Biochemist: The target is the MD-2-related lipid-recognition domain-containing protein from Sophophora.

Target sequence: MRTELFFIHFLVIIHLAKVVKPAVEFTNIICTSLDKTFSDFEYCYLKSINRTYKYFSLKVNLFKVPITSVKINLALYKRFNGYKPFLYNVTFDACKFLMNRKSQPVSLYFYEFFSSVSNMNHSCPYDHDLIMEKLTTDIINHRFTKILPFPDGDYMIKMHWFAYDINRAVFQIYFTKK

Starting minibinder: MEEIERKFRKVLEEEGVKGVTEFEFYEDEELGVYVAYVELNNGDFILKLNFLSNSSEKELEFQLKLFRRALKLIKLGQ

Folding the sequences together gives this model.
Amino acid sequence: MRTELFFIHFLVIIHLAKVVKPAVEFTNIICTSLDKTFSDFEYCYLKSINRTYKYFSLKVNLFKVPITSVKINLALYKRFNGYKPFLYNVTFDACKFLMNRKSQPVSLYFYEFFSSVSNMNHSCPYDHDLIMEKLTTDIINHRFTKILPFPDGDYMIKMHWFAYDINRAVFQIYFTKK
Amino acid sequence: MEEIERKFRKVLEEEGVKGVTEFEFYEDEELGVYVAYVELNNGDFILKLNFLSNSSEKELEFQLKLFRRALKLIKLGQ
């Protein structure tokens, strides 16, 4: 009799563990400088420690500082037959956004995925290299399930950054939601 | 499809997001999806939701919930 109760408790514990496993997994990152005289990626990689622990790290060298004009286009894609536009496509002045983050809630939603692990945490001007270290899915998993209920699938976030109205870099971050 | 479009339009109206310049609902037959498209402020902001055109009623309710939540997020900045 106690053995059956113990078995039931064990099954509940296993089920709870499955429910709390990460919903989002990083699958690829592609970083492209479009103007290597203005900026370039010192590094940009996905590190896989094990099947469930992966992180992104990147560093951008800025060669023409101080930078005072930054515009971002951020677009989300979902894979059907190829990656197609999905949910948000937003263009915003990053310098103004960083001065008043609540004015752009969609931009803030995405920014908070990485802000705590980056030195991109102040408004312009920028006169130092850009660094993001060991971005994991822990924060992203919470926000995906709490704020926006994303359907399962394969996704890509594409970011174009413009300095002085010239497209200088493209970031493509790929992830799966299960 | 006209019934489904009406549900999405009702959600858009109920949330009352400012600056909407266009709303379209259509089927992309090549991909087999319905698309709900919202444009704000001269196209600087686009909300585009797509889902299988043969989705179950349960899946449709999920997509309507996602659409509403996406609009609420936009509304926070207004």

Structural biologist: Every structure and outcome here is computed, not measured in an assay.

Biochemist: How does the first step, V33A, F45W and L47F in the binder, affect the bound state?

Structural biologist: It is predicted to be greatly destabilised. A33 loses target F80. On the binder's contacting strand, W45 gives up target Y88, F47 gives up target L87, and I46 loses its backbone hydrogen bond to target N89. The larger rings may disturb strand pairing, but no mutation is isolated.

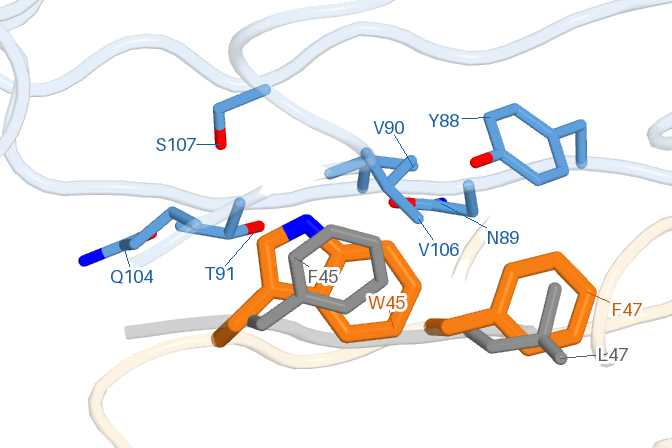
F45W and L47F near target Y88, V90 and V106, with old side chains gray, new ones orange and target residues blue. These views use one predicted model apiece and draw its polar contacts as dashes; a bond that most other predictions lack is treated as absent in the text.

Biochemist: Which way, if any, does G77A move binding?

Structural biologist: Sharply downward, in the prediction. G77, in the binder's second helix, only grazes target K102, S103 and P105, whereas alanine rests against P105. There may be too little room for even a methyl group.

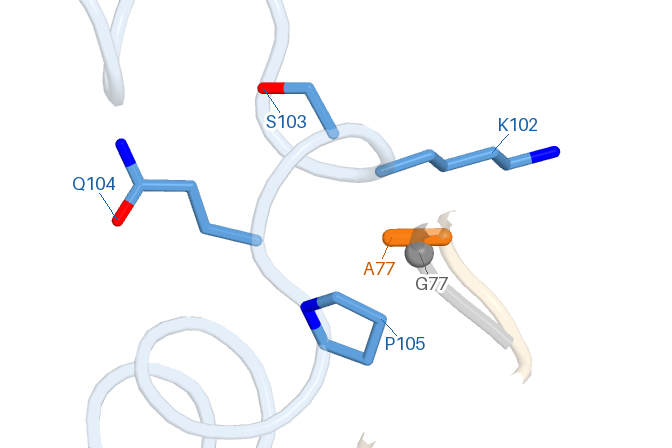
G77A beside target K102, S103 and P105.

Biochemist: Do D44N, Q63L and I74L improve affinity?

Structural biologist: No, predicted affinity drops steeply. Positions 44 and 63 have little contact before or after. L74 trades target Y88 for V106, and binder F45 and L73 also lose Y88. Poorer packing around that tyrosine could be responsible.

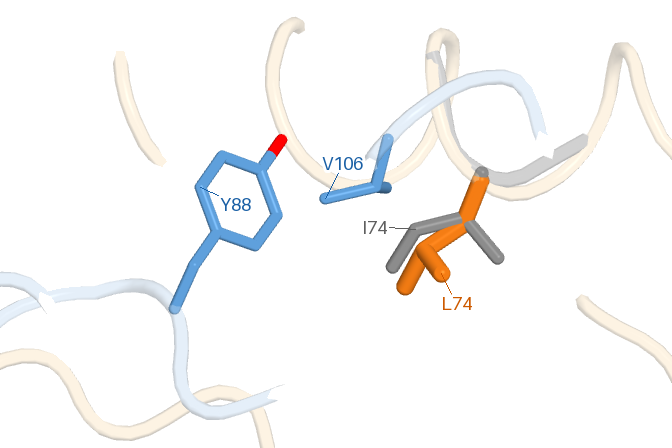
I74L with target Y88 and V106.

Biochemist: Is L66Q deleterious to binding?

Structural biologist: No, it is predicted to be advantageous, and becomes the template. In the second helix, leucine lies against target P149 and P151. Glutamine meets target L87 and hydrogen bonds to Y88 and the P149 backbone, which plausibly anchors the helix. The pose also shifts: binder I46 pairs with target T91 instead of N89, and binder D44 forms a salt bridge with target K96.

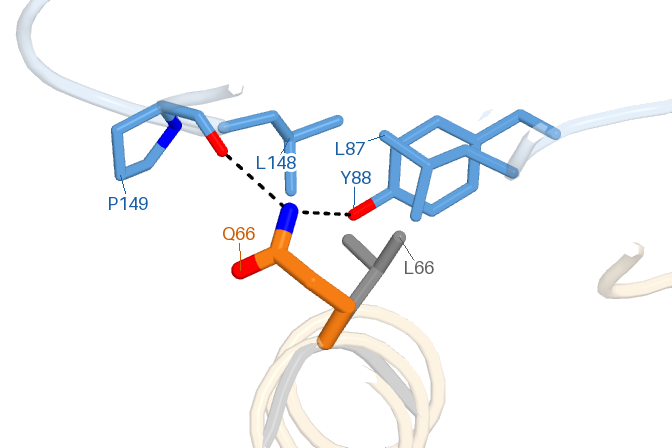
L66Q among target L87, Y88 and P149.

Biochemist: What do F45S, N50I and G77W do to the bound state?

Structural biologist: The modelled complex is much less stable. Serine gives up F45's hydrophobic contact with target V90 and V106. I50 keeps the strand pairing with target L87 but loses a second hydrogen bond there, along with contact to F86. W77 puts bulk against target P105. Any of these could hurt.

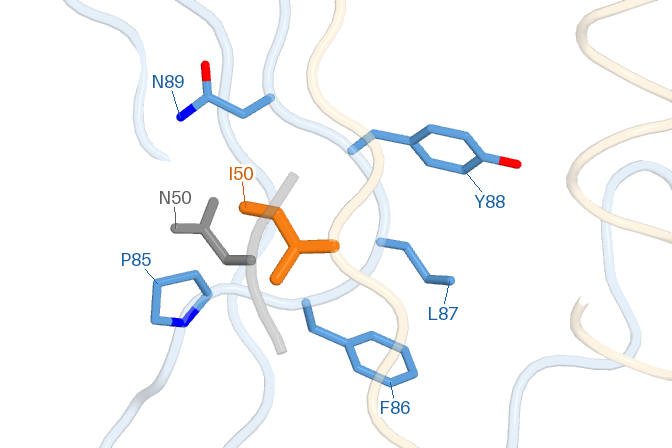
N50I beside target P85, F86 and L87.

Biochemist: Does I74M move binding either way?

Structural biologist: Predicted binding stays about level, so the template stands. I74 only brushes target P105 and V106. Methionine reaches V106 properly, to no evident benefit.

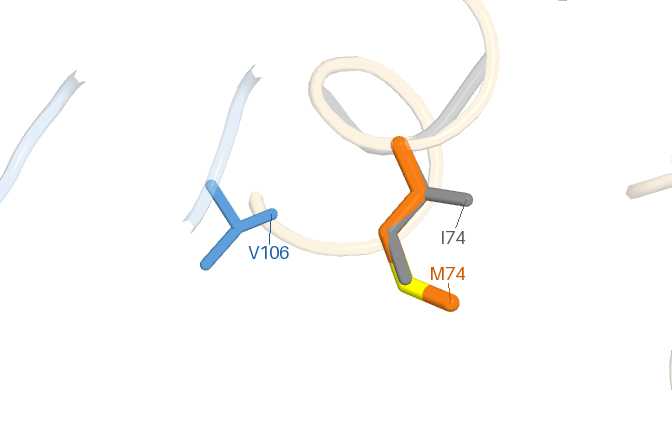
I74M next to target V106.

Biochemist: Is affinity better with F62L, Q66L and R69Y?

Structural biologist: No, computed affinity falls a long way. Along this helix, L62 loses target L87, and Y69 moves from target P149 to L148. L66 gains hydrophobic contacts but cannot make glutamine's side-chain hydrogen bonds. That fits the earlier preference for Q66, though the other mutations may contribute.

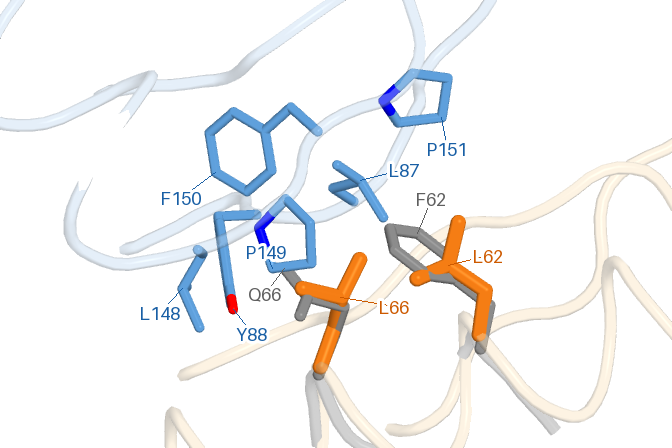
Q66L and F62L near target L87, Y88, F150 and P151.

Biochemist: Does F62R harm binding?

Structural biologist: No, it is predicted to be roughly neutral, and is not kept. Arginine loses F62's contacts with target L87 and P151, and binder Q66 loses its hydrogen bonds. New packing by binder L47 on target Y88 and binder F51 on target L87 may compensate.

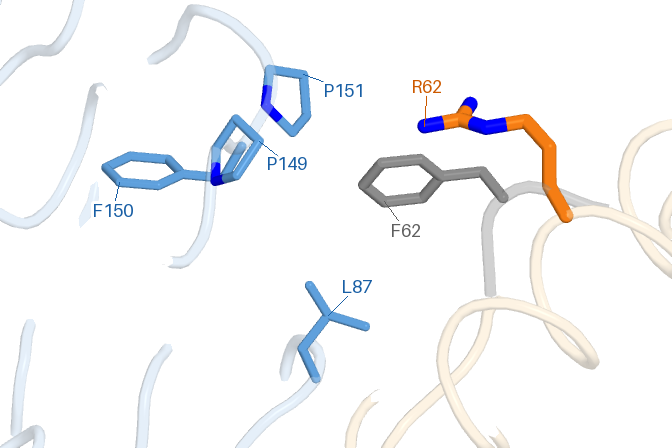
F62R near target L87 and P151.

Biochemist: How does the bound state respond to L52H?

Structural biologist: It is strongly destabilised in the prediction. L52, on the contacting strand, leans on target F80, while histidine finds no lasting partner. That aromatic ring probably favors a nonpolar neighbour.

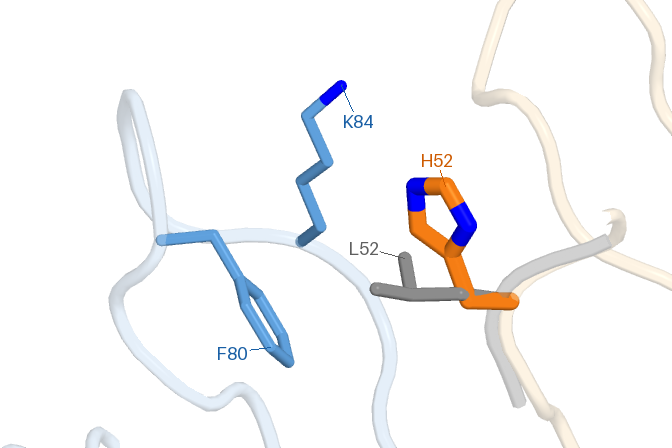
L52H near target F80 and K84.

Biochemist: Where do L31P, A70I and I74M take binding?

Structural biologist: Upward, as predicted, and all three enter the template. A70 scarcely reaches the target, but isoleucine fits against its Y88, V106 and L148. In a binder loop, P31 lets go of target P85, which binder E30 and V33 take up. M74 makes only glancing contact. Filling the hydrophobic space at 70 is the likeliest explanation, though this step cannot establish it.

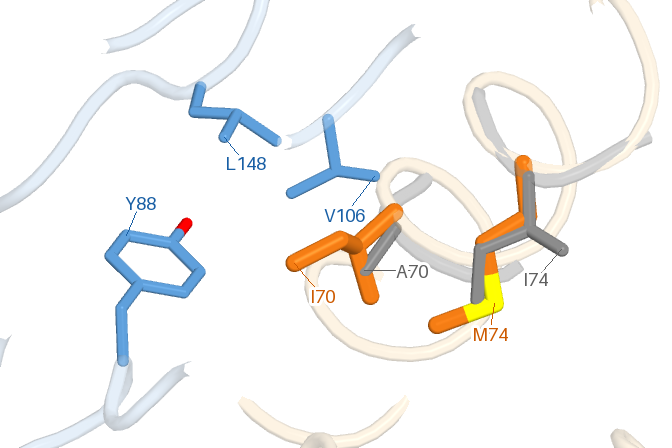
A70I and I74M with target Y88, V106 and L148.

Biochemist: Does L52K raise affinity?

Structural biologist: No, predicted affinity drops. Like histidine, lysine loses target F80, supporting the idea that this position needs a hydrophobic side chain.

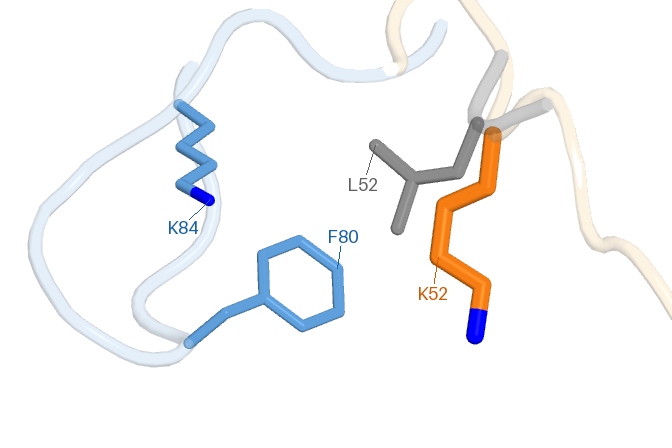
L52K near target F80 and K84.

Biochemist: Are V33K, F45H and Q66W deleterious?

Structural biologist: Yes, severely so in the prediction. K33 leaves target P85. H45 gains a hydrogen bond to target S107 but loses V106. W66 replaces glutamine's hydrogen bonds with packing on target L148 and F150. The blame cannot be divided among them.

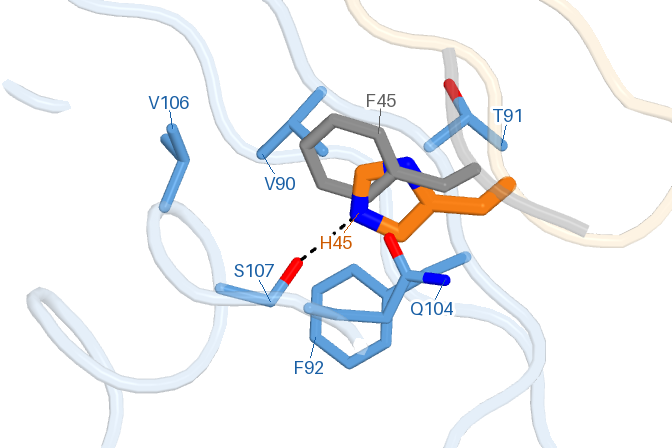
F45H among target V90, F92, Q104 and S107.

Biochemist: What is the impact of E2D, L49F and Q66P on the bound state?

Structural biologist: Its predicted stability is essentially unaltered, and the template stays. Position 2 makes no steady contact, and F49 touches target L87 and Y88 as leucine does. P66 packs against target L87, Y88 and P149 without glutamine's hydrogen bonds. Gains and losses might be cancelling.

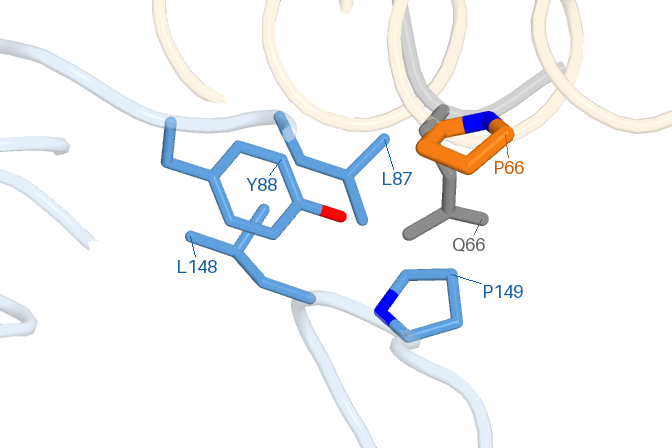
Q66P among target L87, Y88 and P149.

Biochemist: In which direction does I70A shift binding?

Structural biologist: Downward, by the prediction. Alanine loses target Y88 and hardly reaches V106 or L148. This reversal isolates position 70 and shows that isoleucine contributes, probably by filling that space.

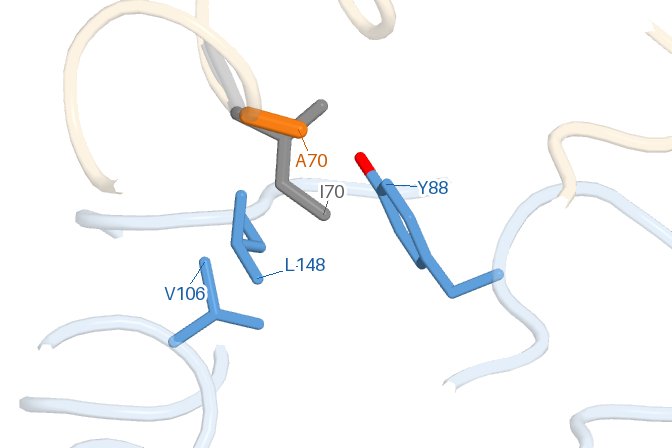
I70A with target Y88, V106 and L148.

Biochemist: Does L49F alone improve affinity?

Structural biologist: Yes, predicted affinity improves, and the mutation is kept. This strand position still contacts target L87 and Y88, perhaps more fully with a ring. Binder L52 gains target F86 and binder M74 gains target V106, although binder N50 loses one hydrogen bond. In hindsight, E2D and Q66P together seem to mask this benefit.

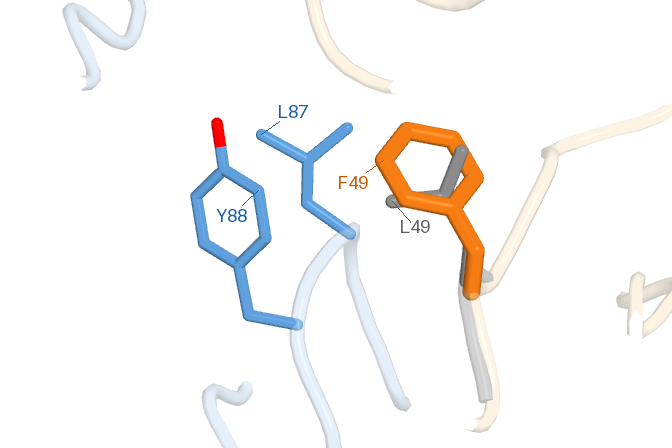
L49F against target L87 and Y88.

Biochemist: Which design is best overall?

Structural biologist: The one carrying L31P, L49F, L66Q, A70I and I74M. It is predicted to bind far better than the start, with a confidently modelled interface.

Final sequence: MEEIERKFRKVLEEEGVKGVTEFEFYEDEEPGVYVAYVELNNGDFILKFNFLSNSSEKELEFQLKQFRRILKLMKLGQ

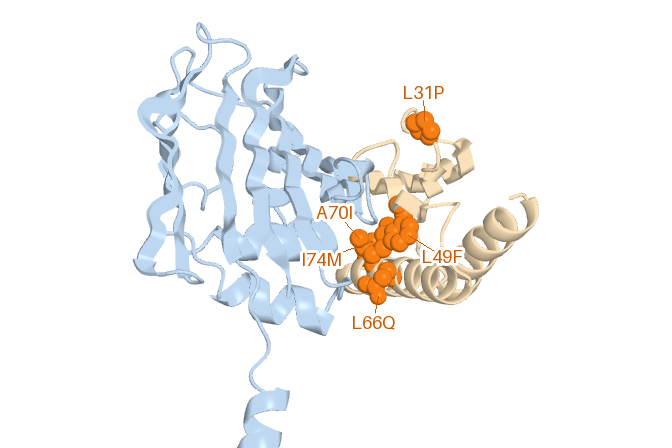
The final complex, with the target pale blue, the binder pale orange and mutated side chains as orange spheres.

Biochemist: What does this target want from a binder?

Structural biologist: The predictions favor a paired strand with a helix packed alongside. Binder residues 44, 46, 48 and 50 make backbone hydrogen bonds to target D93, T91, N89 and L87, and the acidic D44 meets target K96. The strand's hydrophobic contacts include F45 on target V90 and V106, F49 on L87 and Y88, and L52 on F80 and F86.

On the helix, they favor glutamine at 66, able to hydrogen bond to target Y88, and isoleucine at 70 against Y88, V106 and L148, with binder L73 covering the same patch. Positions 62 and 74 tolerate the single mutations tried.

They argue against polar residues at 52, alanine at 70 and enlarging G77. Replacing F45 also looks risky, though that evidence comes only from combined mutations.